Point mutations in a minibinder against an AsnC/Lrp ligand-binding domain protein

The target is a Nitrososphaerota protein containing the ligand-binding domain of the AsnC/Lrp transcription regulators, and the sequence used may be one domain of it. The site spans several β-strands, an adjoining helix and nearby loops.

Target sequence: MRAYVEIDIESGRDVIASAEFIRQIEGVIEAHAVSDKCYIFAAVEASDFKSIYELMMRKIQVIRGVANTRILLCVDMEEN

Starting binder, 75 residues: QPFPPPSPAELAGVRALLRRRRAPYLIVTPIDKDGRALIRVYDKDDDIIDEELVDKGPEEAAERVEEIRRRLAAQ

Modelled complex:
């Protein structure tokens, strides 16, 4: 299962370094920072949504300087 | 050459990319460290069509997410 995570970083943090650290976490496929914003976009993969939620709570949300997270899931209308 | 990072427009447009798929989507937002989370359901037009609080942890959140996804996919 793939999901996207929006990550808000506290002002004054090195958002690029935070994205590099997050990119190294198991299950994180991509992590990109906008250098003039306190925002990181990540793509994550795990076996199921529970595993994605636990990855976010246990590995991402606990990072010093992470203010908020949001998990985004697309619902496909028809799967082949 | 290294893979370039997404532009600011691409990062701001993640929700716009979901919207362009013309499909419903969910946003799950943890409210606190005690396992409460808000589930918001968006239709293809980016309107909120449902909102649900889960407060019993990751298993409840997963059950609710999967039920909502299945229900929307059947429409």
């Amino acid at each position: 299962m793939r999901a996207y995570v929006e990550i808000d970083i506290e002002s004054g943090r090195d958002v690029i370094a935070s994205a590099e650290f997050i990119r190294q976490i198991e299950g994180v496929i991509e992590a990109h920072a906008v250098s003039d914003k306190c925002y990181i976009f990540a793509a994550v993969e795990a076996s199921d949504f529970k595993s994605i939620y636990e990855l976010m709570m246990r590995k991402i949300q606990v990072i010093r300087g992470v203010a908020n997270t949001r998990i985004l899931l697309c619902v496909d209308m028809e799967e082949n | 050459q290294p893979f370039p990072p997404p532009s600011p427009a691409e990062l701001a447009g993640v929700r716009a990319l979901l919207r362009r798929r013309r499909a419903p989507y969910l946003i799950v937002t943890p409210i606190d460290k005690d396992g409460r989370a808000l589930i918001r359901v968006y239709d293809k037009d980016d309107d909120i069509i449902d909102e649900e609080l889960v407060d019993k942890g990751p298993e409840e959140a997963a059950e609710r997410v999967e039920e909502i996804r299945r229900r929307l996919a059947a429409q």

Initially, binder strand 1 pairs with the target strand carrying Ile71 and Leu73. Binder helix 1 lies over target Phe41 and Leu72, while helix 2 meets target Phe49, Lys50 and Tyr53. All structures and binding outcomes here are computed rather than measured. Each trial mutates the parent sequence, meaning the best binder so far.

1. Pro58→Ala, in binder helix 2, makes the modelled interaction stronger. Both residues rest against target Tyr53 and Glu54, and binder Pro30 loses its contact with target Met56, so the contacts do not explain the gain. Alanine may simply suit the helical backbone better. The mutation is carried forward.

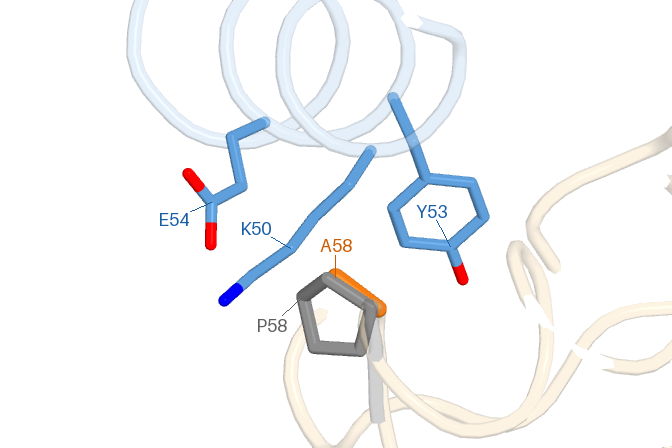
Pro58→Ala, with the old side chain in gray, the new one in orange, and target Lys50, Tyr53 and Glu54 in blue. The close-ups each come from a single predicted structure, whose polar contacts are dashed; the discussion ignores those that don't recur across predictions.

2. Ala23→Phe, in the loop before strand 1, lowers predicted affinity. Alanine only grazes target Val75, and phenylalanine finds no lasting partner. The bulky ring may be hard to accommodate beside the paired strands. Ala23 stays.

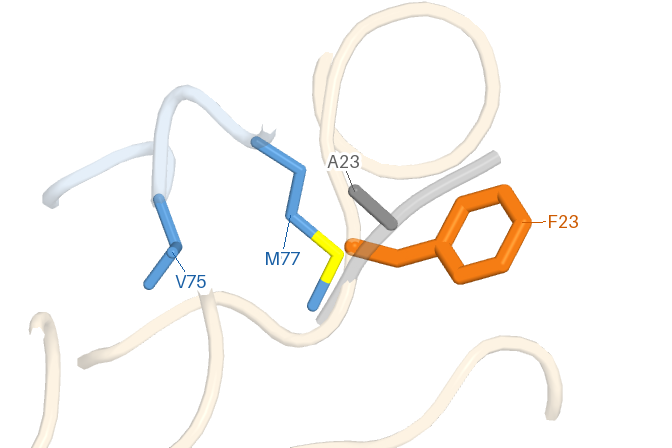
Ala23→Phe, with target Val75 and Met77.

3. With Ala58→Ser in helix 2, the modelled interaction gets weaker. Serine still touches target Tyr53 and hydrogen-bonds to target Glu54, but among other changes, binder Leu18 and Pro30 lose target Cys74 and Tyr53, respectively. The new bond may not offset serine's lower helix propensity and the cost of desolvating its hydroxyl. Ala58 is retained.

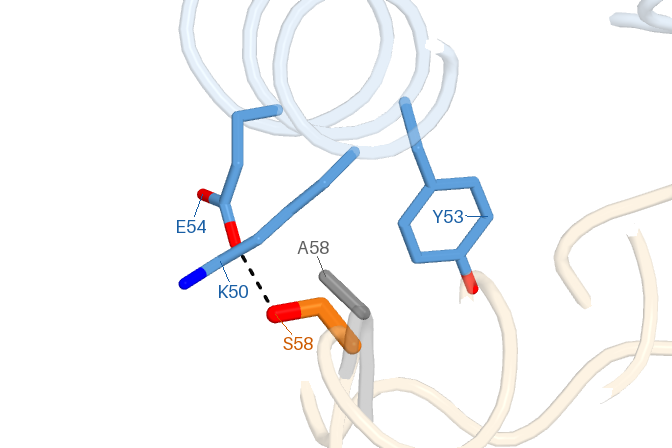
Ala58→Ser, with target Lys50, Tyr53 and Glu54.

4. Val65→Ile, further along helix 2, gives lower predicted affinity. Either side chain meets target Phe49, and binder Glu59 gains a contact with target Lys50, so no lost contact accounts for the result. The space beside the ring may fit the smaller valine better. The mutation is dropped.

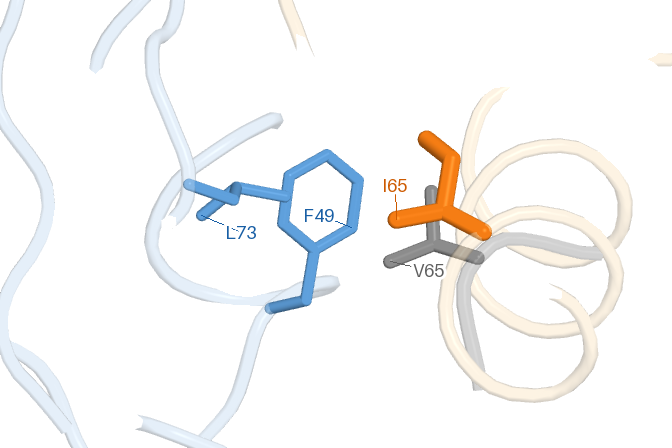
Val65→Ile, with target Phe49 and Leu73.

5. Ala23→Val leaves predicted affinity about the same. Where alanine brushes target Val75, valine reaches target Cys74 and Asp76, and binder Tyr25 also gains contact with that cysteine. This loop position apparently tolerates a compact side chain better than an aromatic ring, without rewarding the extra packing. The parent sequence stands.

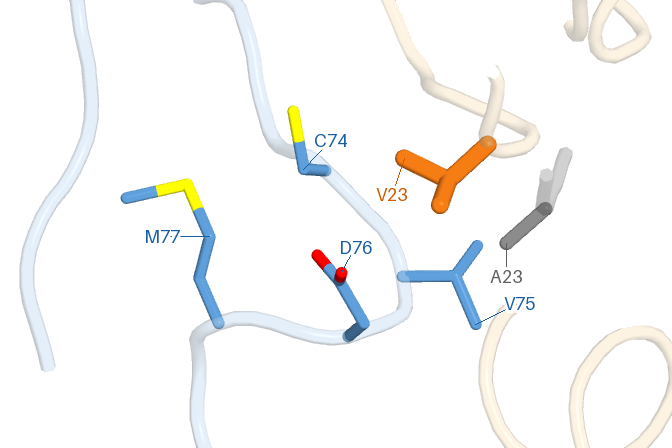
Ala23→Val, with target Cys74, Val75, Asp76 and Met77.

6. Ala37→Val, in strand 2, has little effect on the modelled interaction. Both residues touch target Tyr53. Binder Pro30 regains target Met56 while binder Val28 loses target Tyr53, changes that may cancel. Ala37 is kept.

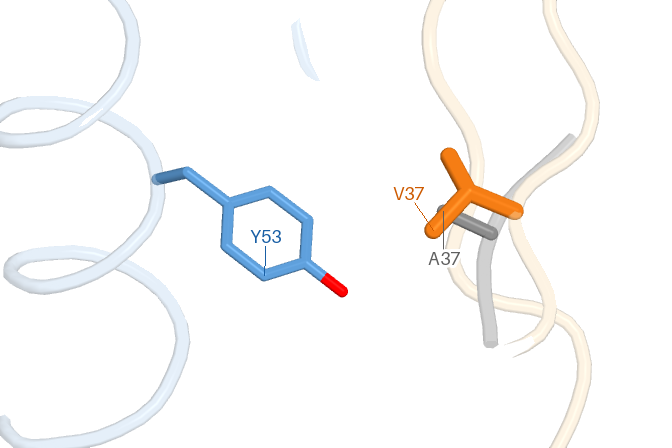
Ala37→Val, with target Tyr53.

7. After Leu11→Pro in helix 1, predicted affinity is essentially unchanged. Leucine has no persistent target contact in the parent sequence, whereas proline sits against target Val34 and Phe41. Proline often disrupts helices, but may be tolerated this near the helix start. It is not adopted.

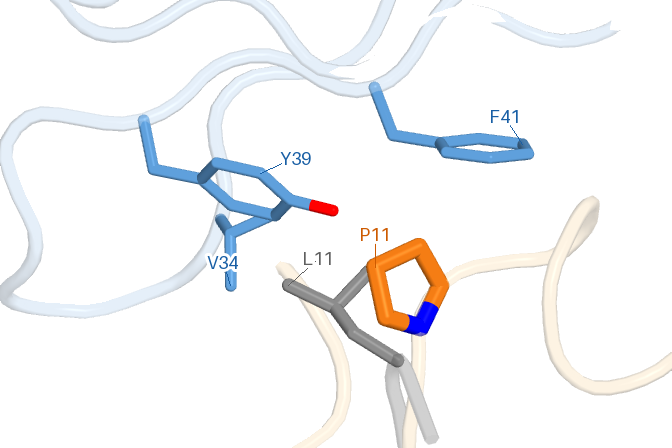
Leu11→Pro, with target Val34, Tyr39 and Phe41.

8. Val14→His, also in helix 1, leaves the modelled interaction about as strong as before. Valine lacks a stable target partner in the parent sequence, while histidine reaches target Tyr4, Phe41 and Ala42. Partly burying a polar ring may cost as much as the packing returns. Val14 remains.

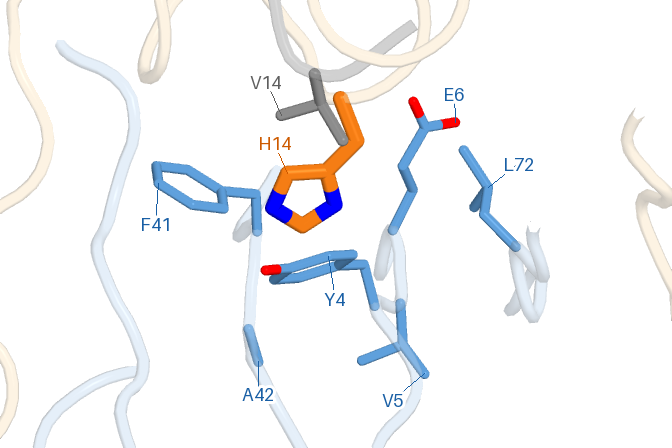
Val14→His, with target residues including Tyr4, Phe41 and Ala42.

9. Arg21→Tyr, at the end of helix 1, makes predicted affinity much higher. Arginine touches target Cys74 and forms a salt bridge with target Asp76. Tyrosine gives up the salt bridge, keeps the cysteine contact, and both packs against and hydrogen-bonds to target Tyr4. The binder also shifts: its Ala9, Glu10 and Leu17 engage target Tyr39, Glu6 and Leu72, respectively, while its Pro24 and Leu26 lose their backbone hydrogen bonds to target Val75 and Leu73. The ring and hydroxyl plausibly anchor a better overall placement, so the gain may extend beyond the local contact. Tyr21 joins the parent sequence.

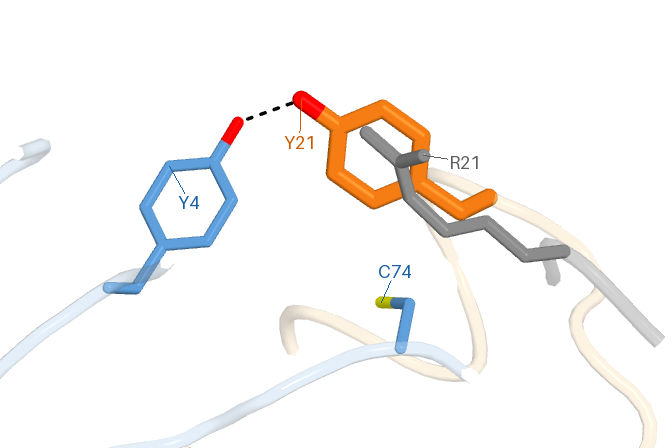
Arg21→Tyr, with target Tyr4 and Cys74 and the old binder superimposed on the new pose.

10. With Pro30→Ile in strand 1, the modelled interaction gets stronger. Both residues lie against target Arg70. Nearby, binder Ile31 gains target Met57 and binder Lys33 forms a salt bridge with target Glu10, although some contacts lapse, including that of binder Leu17 with target Phe41. Isoleucine favors β-structure and restores the backbone NH that proline lacks, which may help this end of the strand settle. The mutation is kept.

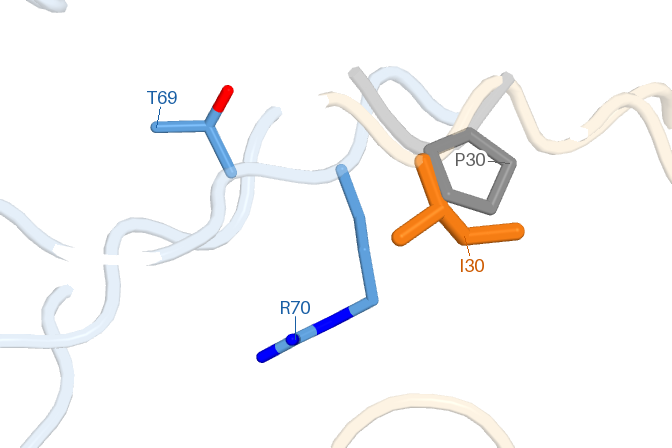
Pro30→Ile, with target Thr69 and Arg70.

11. Leu17→Met, in helix 1, yields similar predicted affinity. Methionine covers target Tyr4 and Leu72 as leucine does, suggesting that either hydrophobic side chain serves. Binder Leu26 gains target Leu73 and Cys74, while binder Glu59 loses its salt bridge to target Lys50. Leu17 stays.

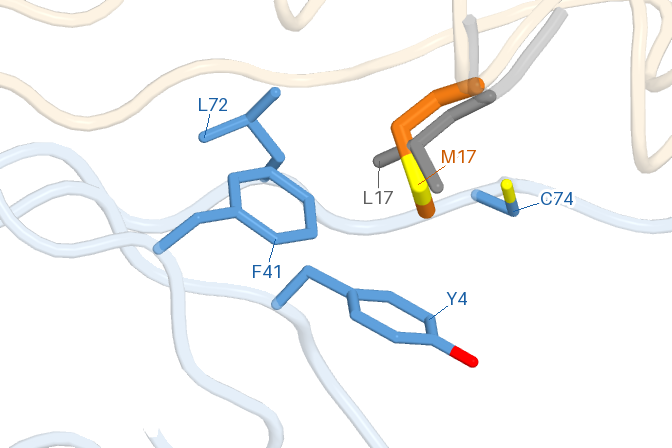
Leu17→Met, with target Tyr4, Phe41, Leu72 and Cys74.

12. Ile68→Arg, in helix 2, makes the modelled interaction much weaker. Neither residue has a consistent target contact, yet the binder moves. Its Ala9, Glu10 and Leu17 lose target Tyr39, Arg70 and Tyr4, respectively. Binder Leu11 and Val14 gain target Phe41, but binder Arg15 approaches the like charge of target Arg70. Isoleucine probably supports the binder's own hydrophobic core, which a charged side chain would disturb. The mutation is discarded.

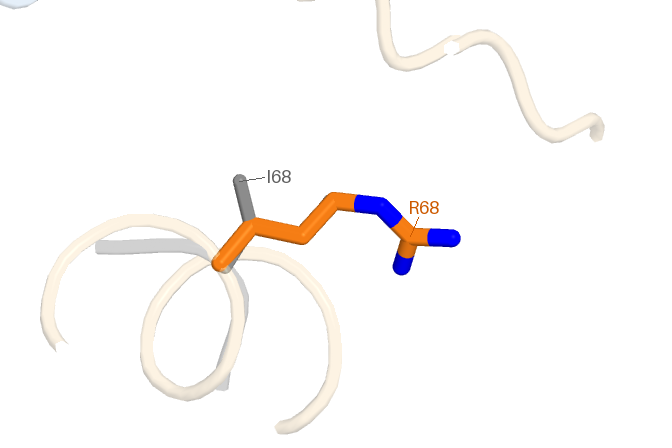
Ile68→Arg, with no target residue near enough to be drawn.

13. Glu66→Val, in helix 2, makes no appreciable difference to predicted affinity. Both residues contact target Phe49, and binder Arg69 loses target Leu73. The aliphatic part of glutamate may already supply what the ring needs. The parent sequence is unchanged.

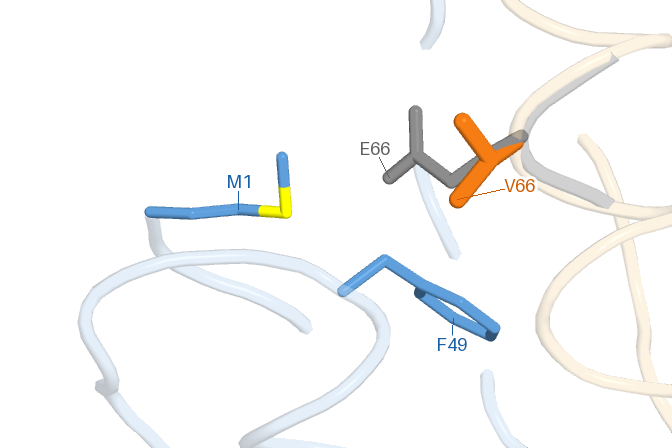
Glu66→Val, with target Met1 and Phe49.

14. For Pro24→Val, just before strand 1, predicted affinity is much lower. Proline rests on target Met77, whereas valine contacts target Val75 and forms a backbone hydrogen bond with it, as position 24 does in the starting binder. The pose changes, and despite new contacts elsewhere, binder Tyr21 loses its hydrogen bond to target Tyr4 and binder Leu17 leaves target Tyr4 and Leu72. Proline's rigidity may help hold the arrangement that supports those contacts. Pro24 is retained.

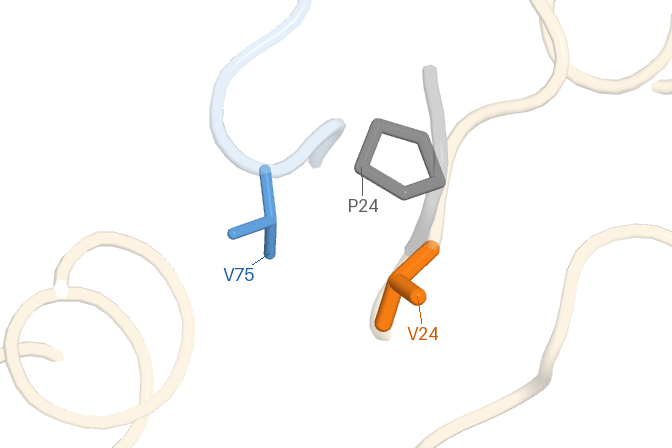
Pro24→Val, with target Val75 and the old binder superimposed on the new pose.

15. Asp32→Asn, at the end of strand 1, leaves the modelled interaction much as it was. Both make a backbone hydrogen bond to target Gln61, which probably explains why removing the charge matters little. Asp32 stays.

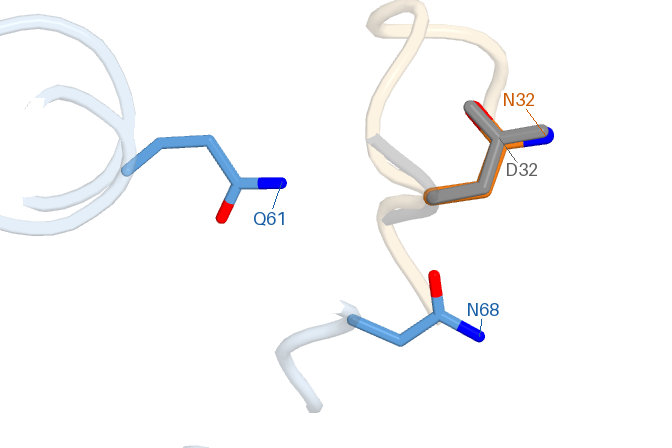
Asp32→Asn, with target Gln61 and Asn68.

16. Following Arg69→Ala in helix 2, predicted affinity is about level. Arginine lies against target Leu73 and Val75, and alanine scarcely reaches the latter. Binder Tyr25 and Leu72 also lose packing with target Val75, while binder Pro24 gains target Asp76 and the salt bridge to target Lys50 passes from binder Glu59 to Glu63. These adjustments may compensate for the shorter side chain. The mutation is not adopted.

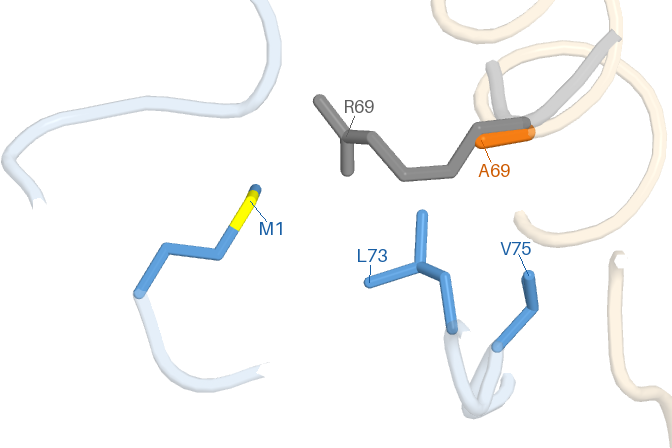
Arg69→Ala, with target Met1, Leu73 and Val75.

The best design is Arg21→Tyr/Pro30→Ile/Pro58→Ala. Its predicted affinity is much higher than that of the starting binder, and its interface is modelled with confidence.

Final sequence: QPFPPPSPAELAGVRALLRRYRAPYLIVTIIDKDGRALIRVYDKDDDIIDEELVDKGAEEAAERVEEIRRRLAAQ

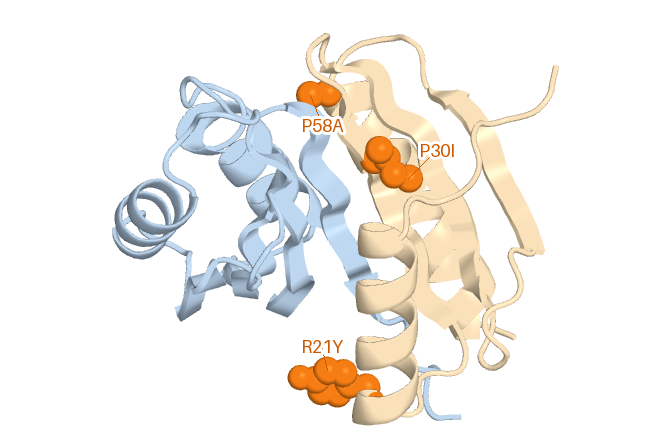
The final complex, with the target in pale blue, the binder in pale orange, and the Arg21→Tyr/Pro30→Ile/Pro58→Ala side chains as orange spheres.

The predictions favor a paired strand flanked by two packed helices. Binder Tyr25, Ile27, Thr29 and Ile31 form backbone hydrogen bonds with target Val75, Leu73, Ile71 and Thr69, respectively, a register one residue away from the starting one. Strand-forming isoleucine is preferred to proline at binder position 30, whereas proline is preferred to valine at loop position 24.

In binder helix 1, the predictions favor tyrosine at 21, offering a ring and a hydrogen bond to target Tyr4, and leucine or methionine at 17, over target Tyr4 and Leu72. In helix 2, they favor compact nonpolar residues against the target's aromatic rings: alanine at 58 beside target Tyr53, and valine at 65 beside target Phe49. The binder substitutions to avoid are arginine for the hydrophobic residue at 68 and valine at 24, followed by phenylalanine at 23, serine at 58 and isoleucine at 65. Added contacts at binder positions 11, 14 and 23 do not by themselves raise predicted affinity.